Binder mutations against a Lactobacillus SCP domain-containing protein

The target is an SCP domain-containing protein from Lactobacillus.

Target sequence: MNSAKDATSISNIQATLKNLSNVNKVRAQLKEKQLRISPILTALSMIDADYQKRGTLTEPQYYEYTNNLENLASGTDPVKKWLSEQANWKANVTKTPSLAPYEFSPNWKNNKYGYAVYGANGYKESGHYLNLVNKNHCIMGMAHMIPNGKGYVDVFNAADTGTASSLKVSEYKKLITEWLHK

Starting minibinder sequence: SNSSSKMSADDPDVQKFVKQMTKILRAFLKKANRSDYAKSFAKLLIDVGVKVLEQAGVDAKDIKKRLEAILSE

All structures and outcomes here are computed predictions, and no binding was measured.

1. In the starting design, Ile24 on binder helix 1 lies against target Ile40, Ala43, Leu44, Ile47 and Tyr62. What does p.Ile24Tyr do? Result: Computed binding goes down sharply, and the start remains the running best. The tyrosine keeps target Ile40 and Leu44, reaches Tyr63 and Tyr65, and hydrogen-bonds to the Tyr65 backbone, but leaves Ala43, Ile47 and Tyr62. The long ring probably cannot settle into the hydrophobic patch that isoleucine fills.

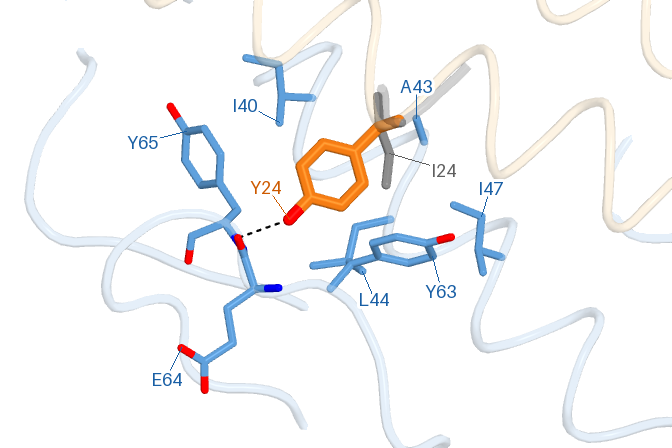
Position of p.Ile24Tyr among target Ile40, Ala43, Leu44, Ile47 and Tyr65, with the old side chain gray, the new one orange and target residues blue. Each close-up shows one of several predicted models, with close polar atoms joined by dashes; the text goes by what most predictions agree on, which may be fewer bonds.

2. Gly49 on binder helix 2 only grazes target Pro39. How does p.Gly49Leu compare with the running best? Result: The candidate scores far below it and is dropped. No reliable bound arrangement is predicted, so the leucine's contacts are unknown. There may simply be no room for a large side chain so close to the proline.

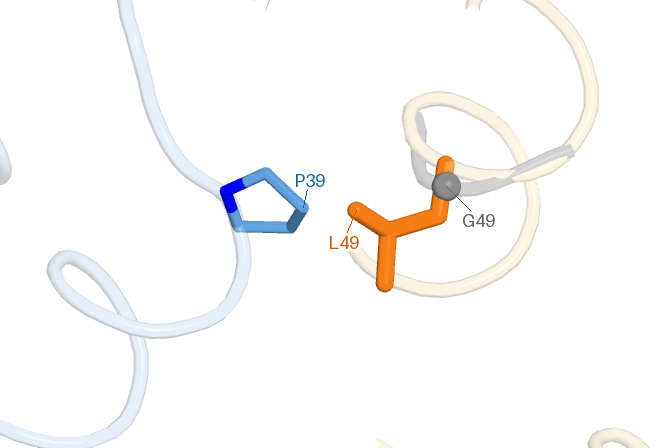
The p.Gly49Leu variant laid onto the earlier design's pose, beside target Pro39.

3. Leu45 on binder helix 2 rests on target Pro39, Thr42 and Ala43. What follows from p.Leu45Phe? Result: Predicted affinity decreases greatly, so leucine stays. The ring keeps those partners and adds target Met46, but binder Ile24 loses target Ile40 and binder Val48 loses target Tyr172. The extra bulk may wedge neighbouring parts of the interface apart.

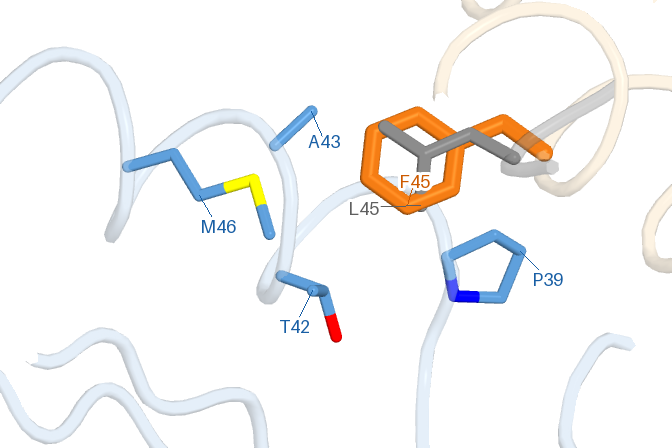
The p.Leu45Phe site with target Pro39, Thr42, Ala43 and Met46.

4. Phe28 on binder helix 1 contacts target Met46 and Ile47. Where does p.Phe28Val rank? Result: It is inferior by the score and is not kept. Valine touches target Ala43 and Ile47 but no longer Met46, and binder Ile24 loses target Ile40. The shorter side chain probably covers less of this nonpolar surface.

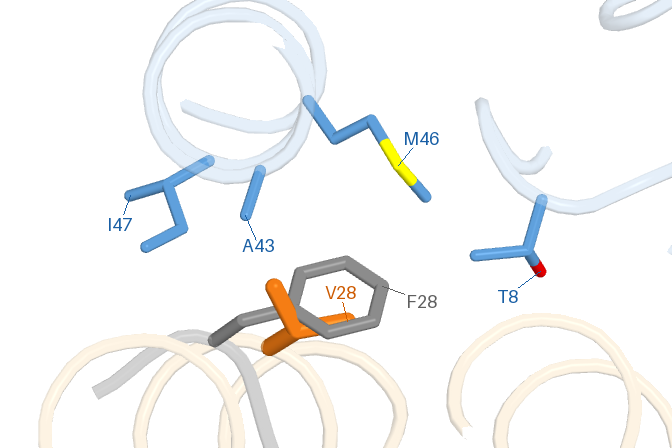
A view of p.Phe28Val with target Thr8, Ala43, Met46 and Ile47.

5. Ala27 on binder helix 1 sits against target Tyr62. What happens with p.Ala27Gly? Result: Computed binding goes down steeply, leaving the running best unchanged. Glycine makes only glancing contact with target Ile47 and Tyr62, while binder Ile24 loses target Ile40, Leu44 and Ile47. Removing the methyl group takes away a contact and makes the backbone more flexible, which may unsettle this turn of the helix.

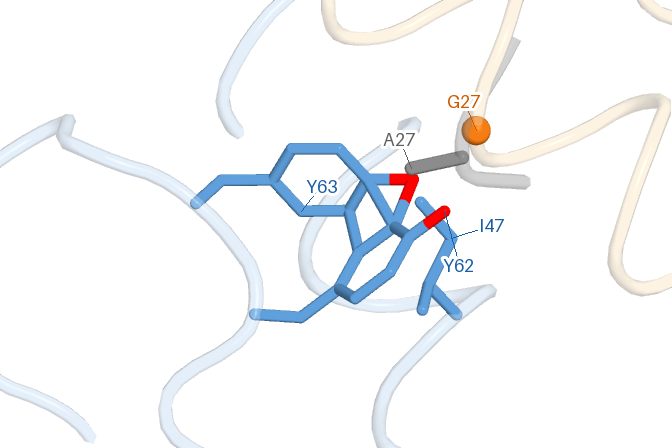
The p.Ala27Gly site beside target Ile47, Tyr62 and Tyr63.

6. Ala32 on binder helix 1 has no consistent contact with the target. What is the effect of p.Ala32Phe? Result: Predicted affinity increases, and this candidate becomes the running best. The ring reaches target Asp6, Thr8, Met46 and Asp50. Nearby, binder Ile24, Phe28 and Lys31 gain contact with target Tyr65, Ala43 and Ile47, respectively. Burying more surface apparently outweighs two losses: the packing of binder Gln20 against target Tyr65 and the hydrogen bond from binder Gln55 to target Glu171.

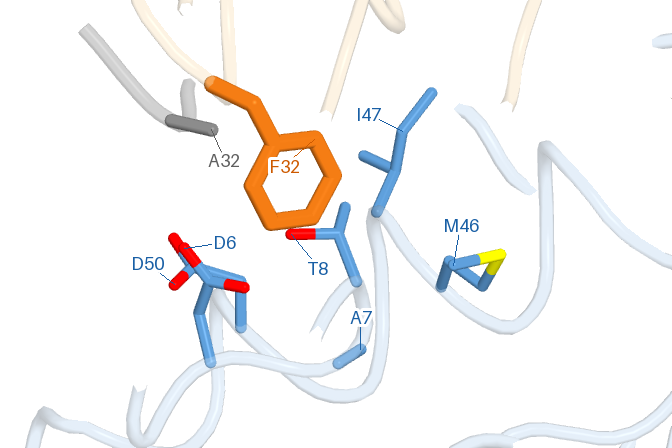
A view of p.Ala32Phe with target Asp6, Thr8, Met46 and Asp50.

7. With Phe32 now in the binder, Gln55 on its helix 2 only brushes target Arg36, Ser166, Leu167 and Glu171. How does p.Gln55Glu fare? Result: Computed binding is about the same, and the mutation is not carried forward. Glutamate finds no lasting partner. Any attraction to target Arg36 may be offset by repulsion from Glu171, or the side chain may mostly face water.

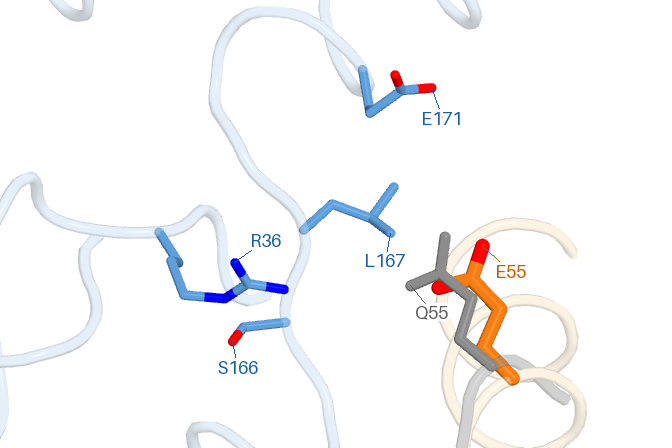
The p.Gln55Glu site near target Arg36, Ser166, Leu167 and Glu171.

8. Lys51 on binder helix 2 leans on target Leu167. What does p.Lys51Met change? Result: The candidate scores about level with the running best, so lysine stays. Methionine touches target Leu175 as well as Leu167. The hydrocarbon part of lysine probably already supplies most of the useful packing here.

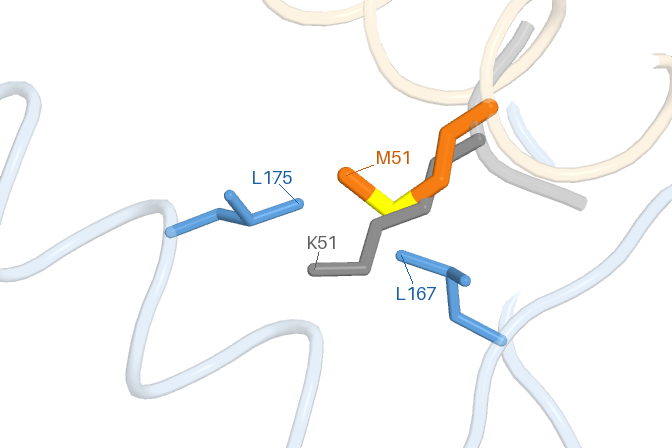
A view of p.Lys51Met with target Leu167 and Leu175.

9. Phe41 on binder helix 2 nestles among target Ile13, Thr42, Met46, Ile176 and Trp179. How does p.Phe41Ile compare? Result: Predicted affinity decreases, and phenylalanine is retained. Isoleucine keeps only target Ile13 and Met46. Binder Leu44 also loses target Leu175, and binder Gln20 loses its hydrogen bond to the target Tyr65 backbone. Although hydrophobic, isoleucine seems too short to span this pocket.

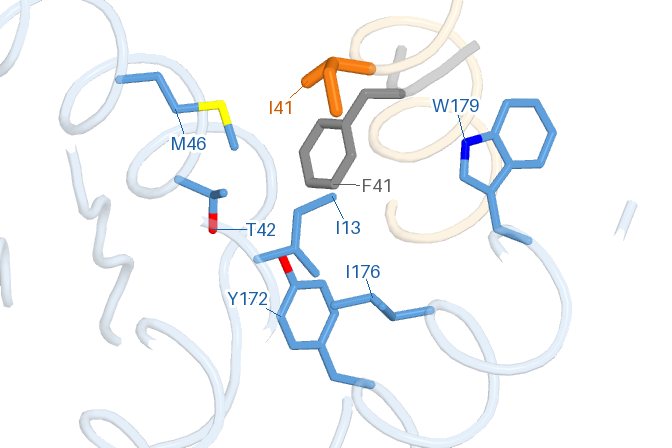
The p.Phe41Ile site among target Ile13, Thr42, Met46, Ile176 and Trp179.

10. What if binder Phe41, in the same pocket of target Ile13, Thr42, Met46, Ile176 and Trp179, undergoes p.Phe41Tyr? Result: This candidate is far inferior by the score and is set aside. Tyrosine hydrogen-bonds to target Tyr172 and keeps Ile13, Met46 and Trp179, but loses Thr42 and Ile176. Binder Ile24 also parts from target Ile47 and Tyr65. The new bond probably does not repay the cost of fitting a polar hydroxyl into a snug, mostly nonpolar site.

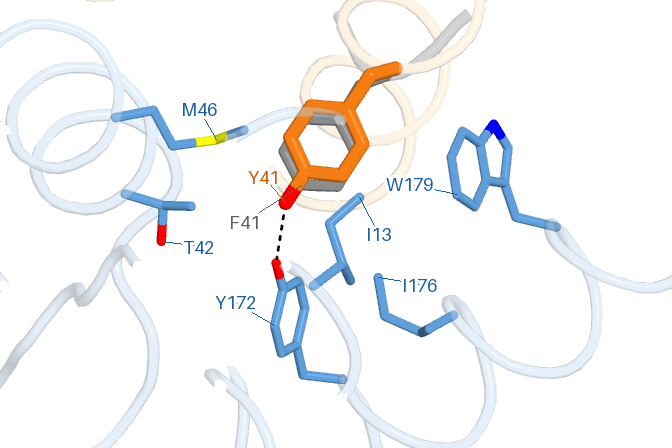
A view of p.Phe41Tyr with target Ile13, Met46, Tyr172, Ile176 and Trp179.

11. Lys16 on binder helix 1 has no stable partner on the target. What comes of p.Lys16Asn? Result: Predicted affinity is essentially unchanged, and the running best stands. Asparagine likewise makes no lasting contact, suggesting that this position contributes little. Elsewhere, binder Tyr37 gains packing and a hydrogen bond with target Asn2, while binder Ile24 loses target Tyr65.

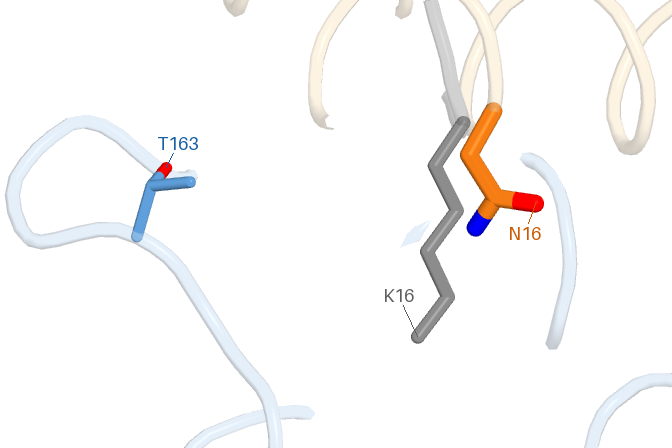
The p.Lys16Asn site with target Thr163.

12. Gln20 on binder helix 1 hydrogen-bonds to the backbone of target Tyr65. Where does p.Gln20Lys rank? Result: It roughly ties with the running best by the score and is not adopted. Lysine trades the bond for contact with target Ile40, while binder Tyr37 meets target Asn2 and binder Gln55 regains its bond to target Glu171. The original bond appears to be replaceable.

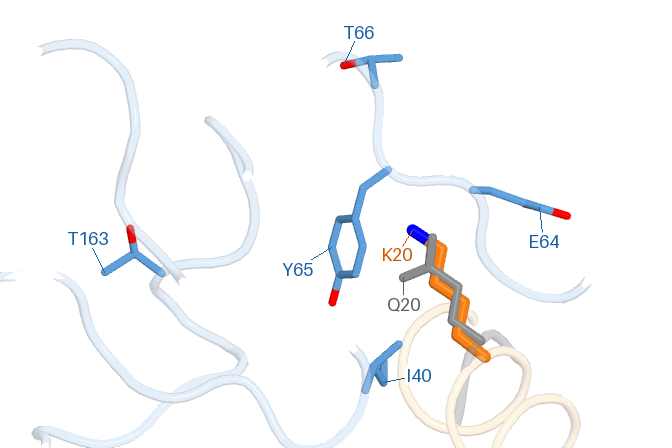
A view of p.Gln20Lys with target Ile40, Glu64, Tyr65 and Thr66.

13. Binder Leu45 still contacts target Pro39, Thr42 and Ala43. What does p.Leu45Phe do in a binder carrying Phe32? Result: Computed binding again goes far down, and leucine remains. The ring adds target Met46 as before, but now binder Phe41 loses target Thr42 and binder Gln20 loses its bond to target Tyr65. A large drop in both backgrounds suggests a local limit on size or shape.

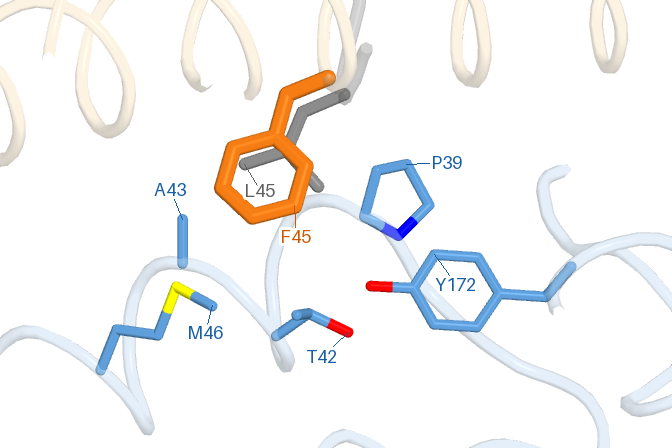
The p.Leu45Phe site with target Pro39, Thr42, Ala43, Met46 and Tyr172.

14. Val52 on binder helix 2 lies along the target loop at Ser165, Ser166 and Leu167. How does p.Val52Gln fare? Result: Computed binding holds about steady, so the running best is unchanged. Glutamine touches the same loop residues. Binder Gln20 takes over packing against target Tyr65 from binder Ile24, and binder Phe17 loses target Ser165. This partly polar loop does not seem to need a hydrophobic side chain at binder position 52.

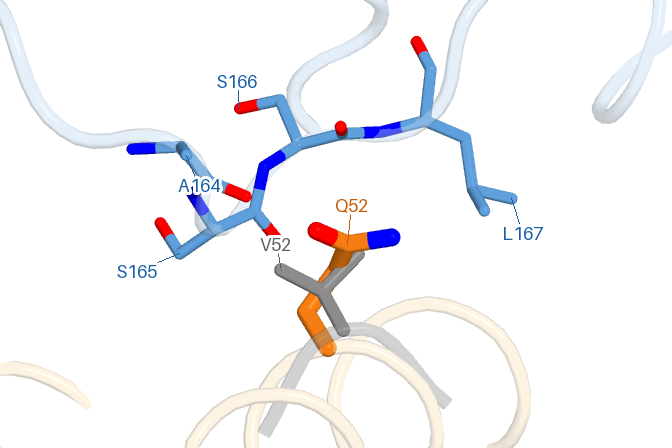
A view of p.Val52Gln with target Ala164, Ser165, Ser166 and Leu167.

15. Met21 on binder helix 1 covers target Pro39 and Ile40. What is the effect of p.Met21Arg? Result: Predicted affinity decreases sharply, and the mutation is discarded. Arginine keeps only target Ile40, and the binder shifts on the target. Binder Phe17 loses target Pro39, Ile40 and Ser165, although binder Lys16, Phe32 and Phe41 pick up target Tyr65, Ala7 and Ala43, respectively. A charged group is costly to bury against nonpolar residues, which probably drives the shift.

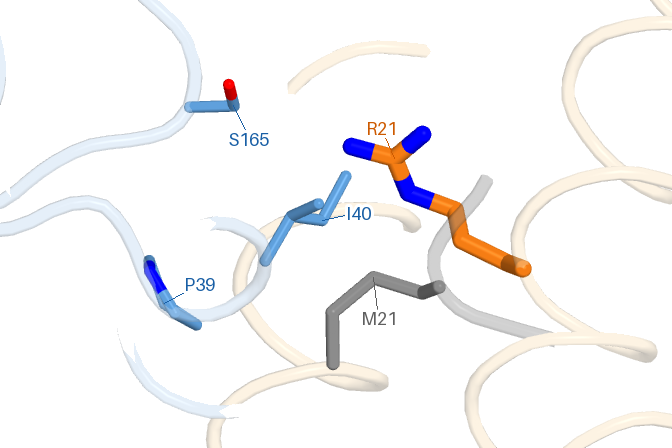
The p.Met21Arg site beside target Pro39, Ile40 and Ser165.

16. Ser40 on binder helix 2 hydrogen-bonds to target Trp179 through both its backbone and its side chain. What happens with p.Ser40Lys? Result: The candidate scores about the same as the running best, and serine stays. Lysine keeps the backbone bond and lies against the tryptophan, perhaps making up for the lost hydroxyl. Other changes are mixed: for example, binder Gln55 bonds to target Glu171, but binder Phe41 loses target Ile176 and binder Lys43 nears the like charge of target Lys182.

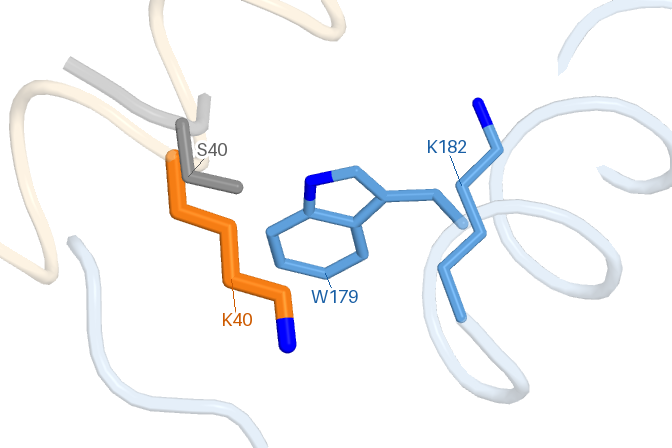
A view of p.Ser40Lys with target Trp179 and Lys182.

17. Binder Val52 rests against target Ser165, Ser166 and Leu167. How does p.Val52Gly compare? Result: It is superior by the score and becomes the running best. Glycine only skims the loop, but binder Leu53 now forms a backbone-to-backbone hydrogen bond with target Ala164 and contacts Ser165. Removing the side chain probably lets the helix and loop approach more closely than valine or glutamine allows. This seems to outweigh losses elsewhere, including the backbone bond from binder Ser40 to target Trp179.

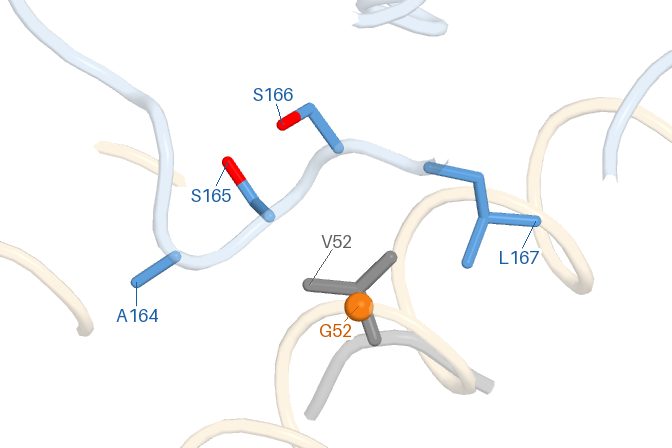
The p.Val52Gly site with target Ala164, Ser165, Ser166 and Leu167.

The best design overall is candidate 17, which carries p.Ala32Phe and p.Val52Gly. It scores far above the start, and its interface is predicted with confidence.

Final sequence: SNSSSKMSADDPDVQKFVKQMTKILRAFLKKFNRSDYAKSFAKLLIDVGVKGLEQAGVDAKDIKKRLEAILSE

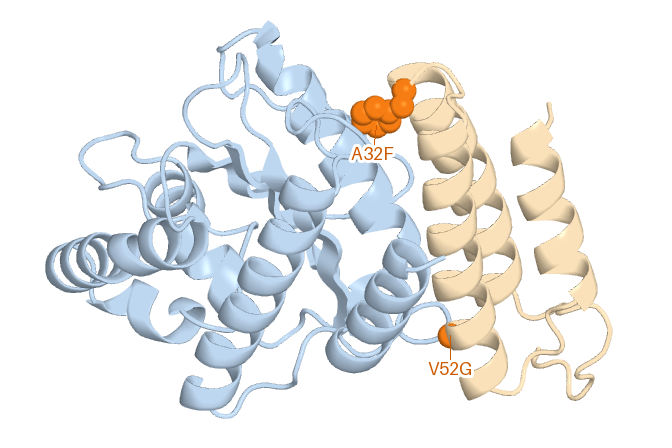
The whole final complex, with the target pale blue, the binder pale orange and side chains that differ from the start as orange spheres.

The predictions favor a closely fitted hydrophobic face over the target helix from Pro39 to Asp50. On binder helix 1, that means nonpolar Phe17 and Met21 over target Pro39 and Ile40, branched Ile24, alanine rather than glycine at 27, and aromatic rings at 28 and 32 around target Met46. On helix 2, they favor phenylalanine at 41, leucine at 45 and glycine at 49, with aliphatic Leu44 meeting target Ile176 and Trp179, and binder Val48 meeting target Pro39, Leu167 and Tyr172. Glycine at binder position 52 appears to make room for a backbone bond to target Ala164.

Polar contacts border this core, including a salt bridge from binder Lys31 to target Asp50, but the mutations tried at binder positions 16, 20, 40, 51 and 55 leave predicted affinity about the same. The binder changes to avoid are added bulk at 24, 45 or 49, smaller side chains at 27, 28 or 41, a hydroxyl on the ring at 41, and a positive charge at 21.